# Side-chain replacements in a nanobody against a CoA-binding protein

The target is a CoA-binding protein from Clostridiaceae.

Target sequence: MDDKWYEAEDLMEFKNWVVAGNVMEPYKYAFRIMNALFRNGYNVHGLHPLDIHEDVARNFSEIKDKVDVLNLCVNPERGIEIVKDARAHGVDKVLAQPGARSSEIEEYCRNNGMAYVEGCTLVELGKL

Starting nanobody, numbered sequentially: EVQLVESGGGLVQPGGSLRLSCTASGMISFLNVMGWYRQAPGNQRELAATIAVDDVTKYADSVKGRFTISRDKNTVYLQMNSLKPEDTAVYYCHLRQMQSFSPPESYWGQGTQVTVSS

This is the structural model for those sequences.
């Protein structure tokens, strides 16, 4: 069994990210995270289960790019379904922001070979 | 297709000033970074300054305090003050933007010569 252990800082070594959340709302954390990732050289895509913008994916099947990390910025009720969709598409690392965290998501990740990490992407980008 | 149109280069004496501008046209993503890179003869192209859509800026150490980047929608400006001979280079406008569902793309202007000499 491959026992992968990541701190939030370790996840910043991966360059291909998806931010799940309200990525088009300027005062929301998801928007700030997406912009900060992109200006720091990361390859980032937004994801929201509703059709909020033509350039924001509704699910992982729409993303034709490599994805290393799911940065979860939605409530856990929406988050669990997004995490399941991520797993079905080979994404195996989740960074859960405050407000997105739950024991259900953590347990799902553990049981399905996914790394579940609690952290803050903006804090980690500030260390660079 | 994305096009970058640059202007503002030229010849100035040490201590002088120049203002570069660059306008991006075409399909411009809501998530992008624009800026300026420069290349002196025999050297690699290197960052001078960038500005993101959220107005966060980044500067090379060699230009901090002398260059100021600013942005108005898809037009970026580089105010270059206190110019030195070592600032002599071809300055290239650069746009890096998110693509909807594929890797980001970079676009380059044709370059504008800046020459600082007595």
């Amino acid at each position: 069994m491959d026992d992968k252990w990541y701190e939030a800082e370790d996840l910043m070594e991966f360059k291909n990210w998806v931010v799940a959340g309200n990525v088009m709302e300027p005062y929301k954390y998801a928007f700030r995270i997406m912009n900060a990732l992109f200006r720091n050289g990361y390859n980032v895509h937004g994801l929201h289960p509703l059709d909020i913008h033509e350039d924001v994916a509704r699910n992982f099947s729409e993303i034709k790019d490599k994805v290393d990390v799911l940065n979860l910025c939605v409530n856990p009720e929406r988050g669990i379904e997004i995490v399941k969709d991520a797993r079905a598409h080979g994404v195996d690392k989740v960074l859960a922001q405050p407000g997105a965290r739950s024991s259900e998501i953590e347990e799902y990740c553990r049981n399905n070979g996914m790394a579940y990490v609690e952290g803050c992407t903006l804090v980690e980008l500030g260390k660079l | 297709e994305v096009q970058l149109v640059e202007s503002g280069g030229g010849l100035v004496q040490p201590g002088g000033s120049l203002r570069l501008s660059c306008t991006a046209s075409g399909m411009i993503s809501f998530l992008n970074v624009m800026g300026w890179y420069r290349q002196a003869p025999g050297n690699q192209r290197e960052l001078a300054a960038t500005i993101a859509v959220d107005d966060v800026t980044k500067y090379a150490d060699s230009v901090k305090g002398r260059f100021t980047i600013s942005r108005d929608k898809n037009t970026v400006y580089l105010q270059m003050n206190s110019l030195k001979p070592e600032d002599t280079a071809v300055y290239y406008c650069h746009l890096r933007q998110m693509q909807s569902f594929s890797p980001p793309e970079s676009y380059w202007g044709q370059g504008t010569q800046v020459t600082v000499s007595s």

All structures, and all gains, losses and ties in binding, are computational estimates rather than measurements.

## Trial 1: F30V+A52Q

In the starting binder, the first incumbent, Phe30 of CDR1 rests against target Met24 and Asp55, and Ala52 of CDR2 against target Arg39. F30V+A52Q is predicted to impair binding severely. No reliable bound structure emerges, so the contacts offer no explanation.

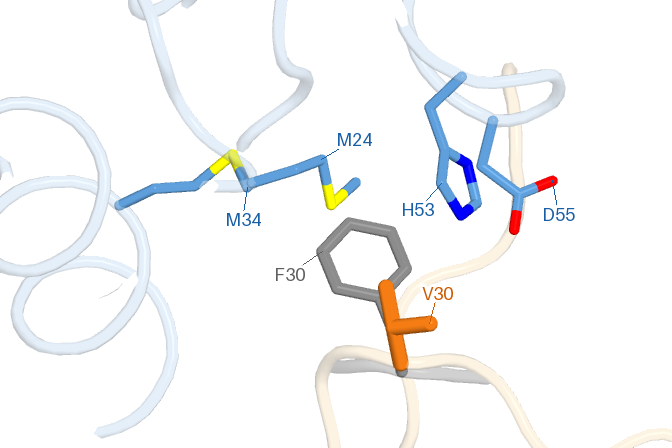
F30V is shown near target Met24, Met34, His53 and Asp55, with the old side chain gray, the new one orange and target residues blue. Dashes in these pictures mark polar contacts in a single prediction; the text goes by what most predictions agree on, which may be fewer bonds.

## Trial 2: F30W+L31A+D54E+M98V

Besides Phe30, this trial replaces binder Leu31, which lies against target Met34, Asn35 and Phe38; Asp54, which forms a salt bridge with target Arg39; and Met98 of CDR3, which touches target Phe38 and Val44. Together, the replacements give a badly compromised predicted affinity. The binder again cannot be placed with confidence, and no single replacement can be blamed.

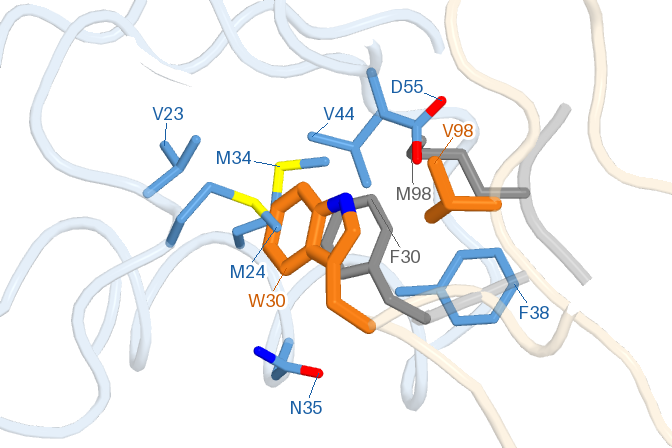
F30W and M98V are shown with target Met24, Met34, Phe38, Val44 and Asp55.

## Trial 3: R96M+F101I

In CDR3, Arg96 hydrogen-bonds to the target backbone at Phe38, Gly41 and Tyr42. Binder Phe101 touches target Ala57 and Glu62 and pairs its backbone with Lys64 and Asp65. The computed verdict on R96M+F101I is much worsened binding. Met96 only touches target Phe38, and Ile101 only Lys64. Methionine lacks arginine's side-chain hydrogen-bond donors, which may account for part of the loss.

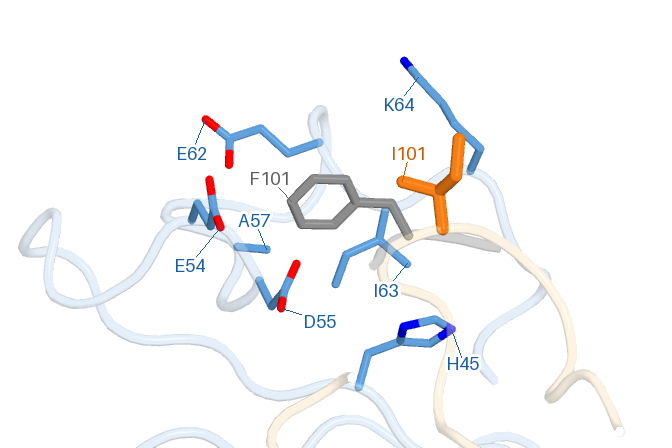
F101I is shown with target Ala57, Glu62, Ile63 and Lys64.

## Trial 4: F30L+Q97F

Binder Phe30 contacts target Met24 and Asp55, while Gln97 only grazes target Phe38. Relative to the incumbent, F30L+Q97F is expected to be highly detrimental to binding. Leu30 makes no lasting contact, and Phe97 comes no more into play than glutamine did. The added ring apparently offers nothing to offset the lost packing.

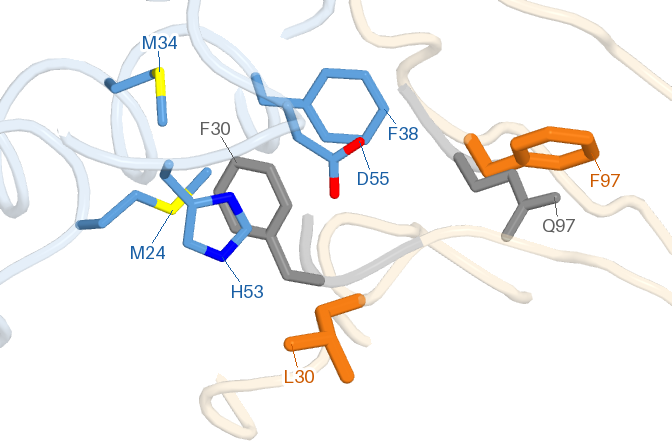
F30L and Q97F are shown with target Met24, Phe38 and Asp55.

## Trial 5: R96Y+Q97F

This trial changes binder Arg96, with its bonds to the target backbone, and the peripheral Gln97. Predicted binding after R96Y+Q97F is much weaker. Tyr96 lies against target Phe38 without those bonds, and Phe97 remains marginal. An aromatic ring seems a poor substitute for a guanidinium group facing backbone carbonyls.

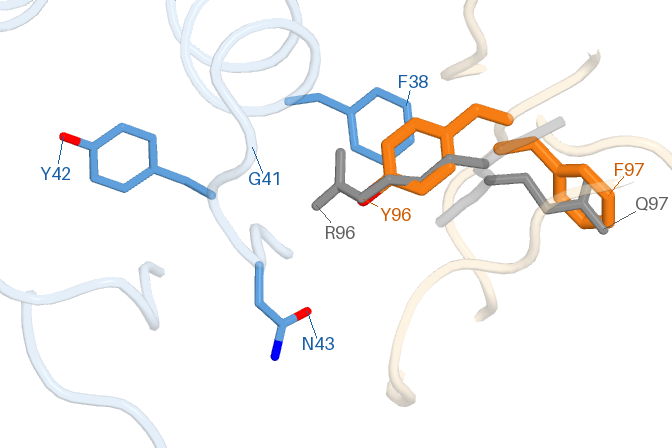
R96Y and Q97F are shown with target Phe38, Gly41, Tyr42 and Asn43.

## Trial 6: L31I+F101V

Binder Leu31 sits on the target helix at Met34, Asn35 and Phe38, and Phe101 reaches target Ala57 and Glu62. L31I+F101V is predicted to improve binding and becomes the incumbent.

Ile31 keeps leucine's partners. Val101 settles against target Glu62, Ile63 and Lys64, retaining the backbone bond to Lys64, and binder Phe30 picks up target Phe31. The gain comes even though binder Arg96 loses target Gly41 and binder Ser100 loses its hydrogen bond to target Asp55. Compact valine may fit this stretch more closely, although its effect cannot be separated from that of Ile31.

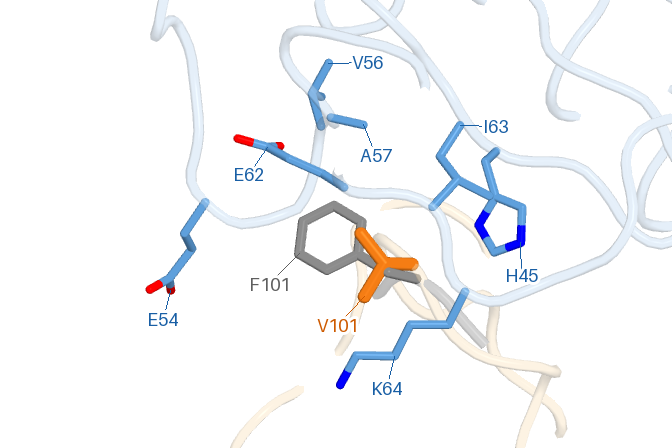
F101V is shown with target Ala57, Glu62, Ile63 and Lys64.

## Trial 7: D54E+S102T+P103D+P104S

Binder Asp54 pairs with target Arg39. In CDR3, Ser102 makes only glancing contacts, Pro103 touches target Asp65, and Pro104 touches target Phe38. Introduced together, these replacements give a severely compromised computed affinity, with no dependable bound structure. Placing Asp103 near an acidic target residue could be unfavorable, but this remains conjecture.

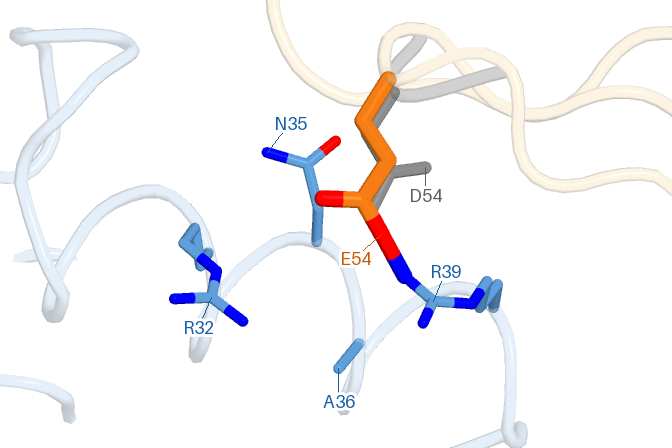
D54E is shown with target Arg32, Asn35, Ala36 and Arg39.

## Trial 8: Q97K+M98P

Binder Gln97 skims target Phe38, and Met98 now lies against target Met34, Phe38 and Val44. The predicted verdict on Q97K+M98P is far poorer binding. Lys97 finds no charged partner, Pro98 no longer reaches target Val44, and binder Val101 loses its packing on target Ile63 and Lys64. In this setting, proline may constrain the loop at the expense of neighboring contacts.

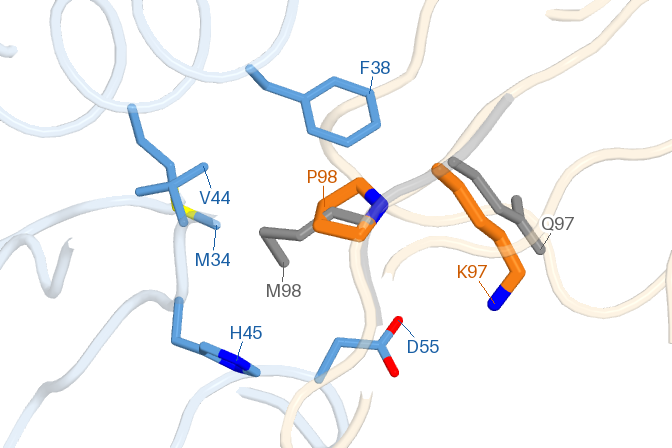
M98P and Q97K are shown with target Met34, Phe38, Val44 and Asp55.

## Trial 9: F30H+I31L+M98R+S100D

Binder Phe30 covers target Val23, Met24, Phe31 and Asp55, while Ile31 and Met98 share target Met34 and Phe38. Binder Ser100 touches target Asp55 and bonds through its backbone to His45. The combination is likely to be very detrimental to binding relative to the incumbent.

Arg98 gains a salt bridge with target Asp65 but leaves Met34 and Val44. His30 covers less surface, Leu31 keeps the same partners, and Asp100 sits close to target Asp55. Charge repulsion and lost hydrophobic packing plausibly outweigh the new bridge.

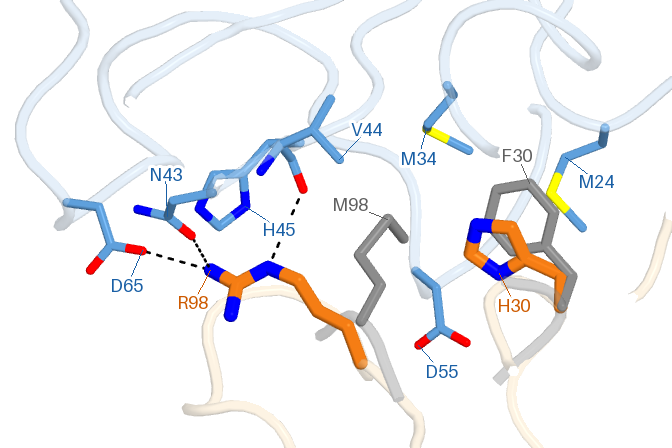
M98R and F30H are shown with target Met24, Met34, Asn43, Asp55 and Asp65.

## Trial 10: V53L+S100Q

Binder Val53 of CDR2 brushes target Asn35, and Ser100 lies by target His45 and Asp55. Modelled binding after V53L+S100Q is much weaker. Leu53 stays marginal, while Gln100 adds hydrogen bonds to the target backbone at Glu54 and Val56. These contacts do not explain the loss, and show that extra bonds need not improve a design.

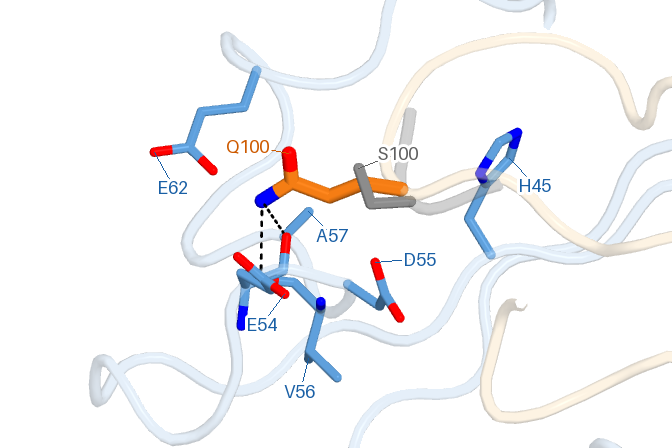
S100Q is shown with target His45, Glu54, Asp55 and Val56.

## Trial 11: M27H+D54R+V101Y+P103N

Binder Met27 of CDR1 grazes target Glu54, Asp54 pairs with target Arg39, Val101 lies along target Glu62 to Lys64, and Pro103 touches target Asp65. These replacements are predicted to impair binding greatly.

His27 and Asn103 gain hydrogen bonds to target Asp55 and Asp65, respectively. However, Arg54 forfeits the salt bridge and turns to target Pro26 and Phe31, and Tyr101 makes only faint contacts. Charge reversal at 54 and bulk at 101 are both plausible causes.

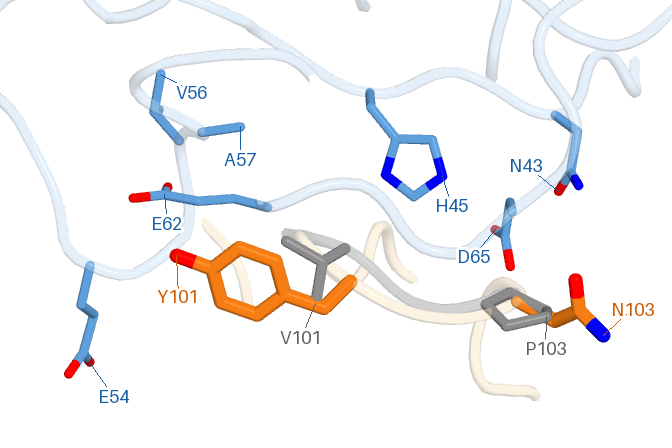
V101Y and P103N are shown with target His45, Glu62 and Asp65.

## Trial 12: S29L+P103L

Binder Ser29 lies just within reach of target Asp55, and Pro103 rests on target Asp65. Introduced into the binder, S29L+P103L gives a much lower predicted affinity. Leu103 keeps its partner and adds a backbone hydrogen bond, but Leu29 has no stable contact, and binder Phe30 loses target Asp55. The leucines may leave hydrophobic surface exposed beside acidic residues.

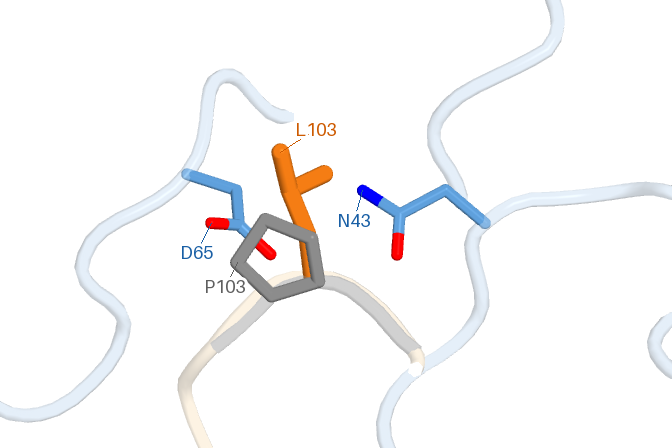
P103L is shown with target Asn43 and Asp65.

## Trial 13: V33F+S100D

Binder Val33 touches target Phe38 and Arg39, and Ser100 bonds to target His45 beside Asp55. The computed verdict on V33F+S100D is sharply worsened binding. Phe33 keeps valine's partners, but Asp100 largely disengages. Hydrogen bonds from binder Gln99 to target His45 and from binder Arg96 to target Phe38 also disappear. As in trial 9, aspartate seems ill suited to this acidic neighborhood, though the bulk of Phe33 may contribute.

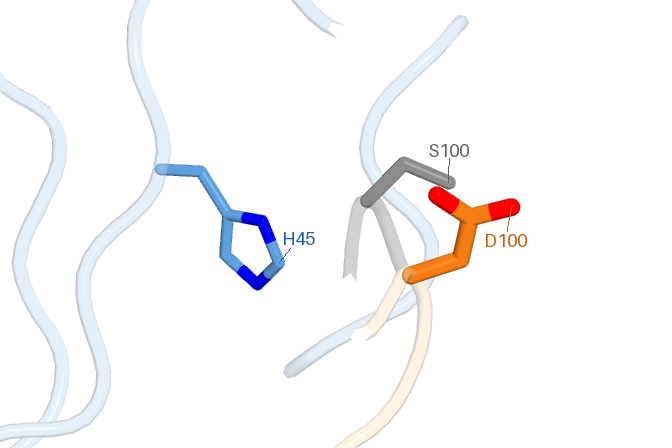
S100D is shown near target His45, with the old binder superimposed on the new pose.

## Trial 14: F30W+R96W

Binder Phe30 contacts target Val23, Met24, Phe31 and Asp55, and Arg96 bonds to the backbone of target Phe38. Relative to the incumbent, F30W+R96W is predicted to be detrimental to binding. Trp30 trades target Asp55 for Met34, while Trp96 touches Phe38 without the hydrogen bond. Loss of backbone bonding, shared with Met96 and Tyr96, is a reasonable suspect.

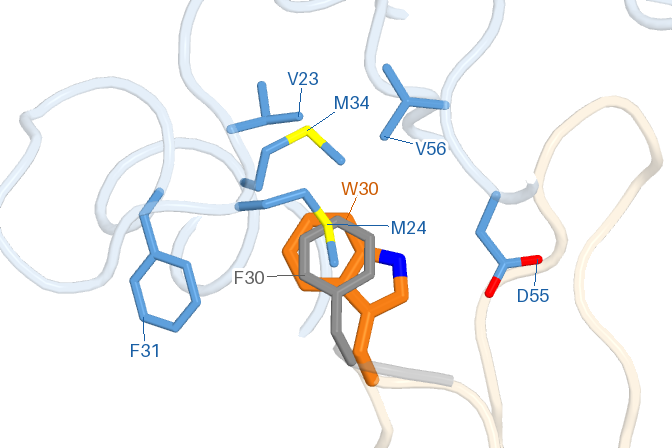
F30W is shown with target Val23, Met24, Phe31, Met34 and Asp55.

## Trial 15: F30G+Q97K+M98P+S100A

Binder Phe30 and Ser100 both touch target Asp55, Gln97 grazes target Phe38, and Met98 lies against target Met34, Phe38 and Val44. Predicted binding after these replacements is stronger, and this design becomes the incumbent.

Gly30 gives up most of the ring's contacts, but Lys97 now forms a salt bridge with target Asp55. Ala100 keeps the bond to target His45, pairs its backbone with Asp55 and touches Val56. Pro98 retains target Met34 and Phe38, and binder Ile31 and Val53 gain target Phe31.

Q97K+M98P alone fared badly in trial 8, so the difference lies in adding F30G+S100A. The smaller residues may clear a path to target Asp55 for the lysine and the loop backbone.

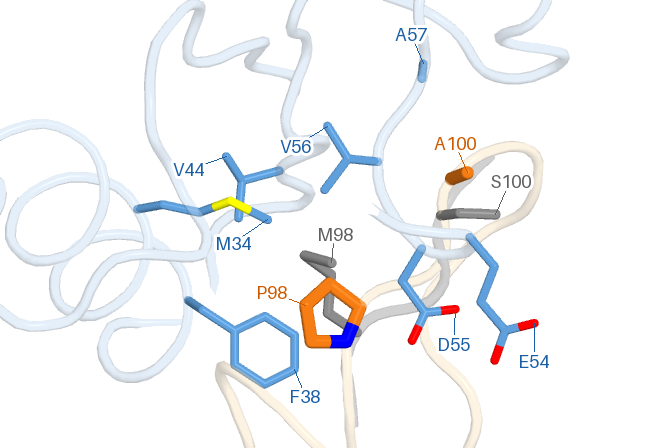
S100A and M98P are shown with target Met34, Phe38, Asp55 and Val56.

## Trial 16: G30V+I31W

Binder Gly30 lightly touches target Met24 and Phe31, and Ile31 lies against target Phe31, Met34, Asn35 and Phe38. G30V+I31W is predicted to impair binding. Val30 packs more firmly, and Trp31 spreads toward target Val23, Met24 and Asp55 but leaves Phe38. Binder Lys97 loses its salt bridge, suggesting that the added bulk crowds the approach to target Asp55.

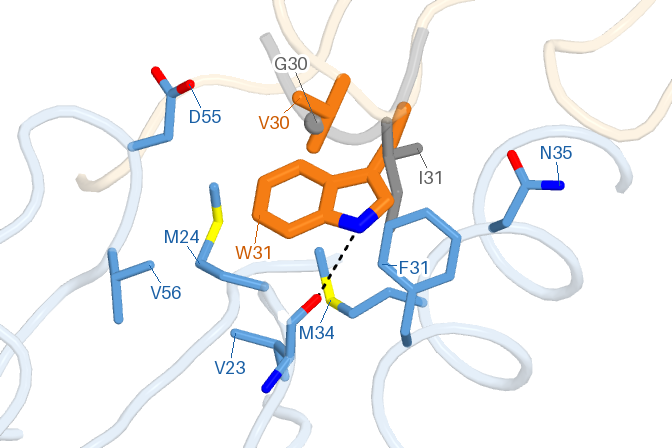
I31W and G30V are shown with target Val23, Met24, Phe31, Met34 and Asp55.

## Trial 17: P104S+E105K

Binder Pro104 touches target Phe38, while Glu105 has no persistent partner. Introduced into the binder, P104S+E105K gives an improved predicted affinity and is carried forward. Ser104 still touches target Phe38 and Lys105 remains unengaged, so the contacts do not explain the gain. A change in loop flexibility or overall charge is possible.

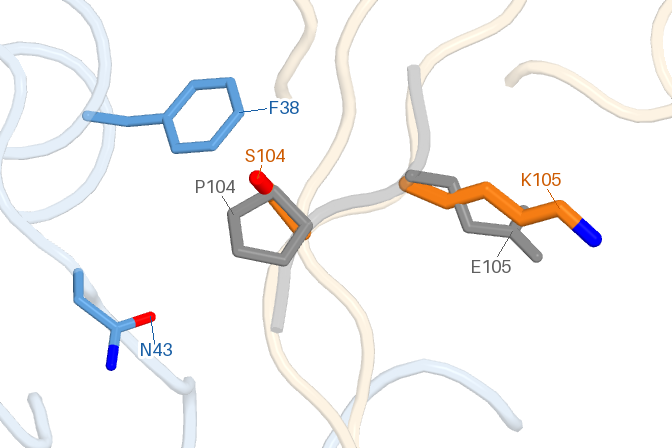
P104S and E105K are shown with target Phe38 and Asn43.

## The resulting design

The best design is that of trial 17, which carries F30G+L31I+Q97K+M98P+S100A+F101V+P104S+E105K. Its interface is modelled with confidence, and it is predicted to bind far better than the starting nanobody.

Final sequence: EVQLVESGGGLVQPGGSLRLSCTASGMISGINVMGWYRQAPGNQRELAATIAVDDVTKYADSVKGRFTISRDKNTVYLQMNSLKPEDTAVYYCHLRKPQAVSPSKSYWGQGTQVTVSS

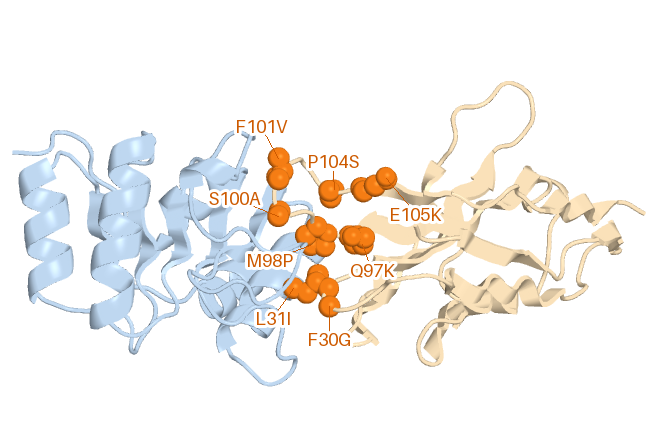
The final complex is shown with the target pale blue, the binder pale orange and the side chains that differ from the start as orange spheres.

## What this target wants from a binder

Because every trial combines replacements, preferences at single positions are inferences.

On the target helix spanning Phe31 to Arg39, the predictions favor modest nonpolar side chains: binder Ile31, Val33, Val53 and Pro98. Polar anchors flank this packing, with binder Asp54 pairing with target Arg39 and binder Arg96 bonding to the backbone of target Phe38. Every design that replaces either anchor fares worse.

Around target Asp55, the predictions favor a positive charge at binder position 97 together with small residues at 30 and 100. Binder Gln99, Ala100 and Val101 hold target His45, Asp55 and Lys64 through backbone hydrogen bonds, and compact valine appears to suit 101. Serine at 104 and lysine at 105 are favored as a pair, for unclear reasons.

The predictions argue against an acid at binder position 100, a large ring at 101, and bulk at 30 and 31 once Lys97 is in place. They also caution against judging a replacement by its added contacts, or apart from its neighbors.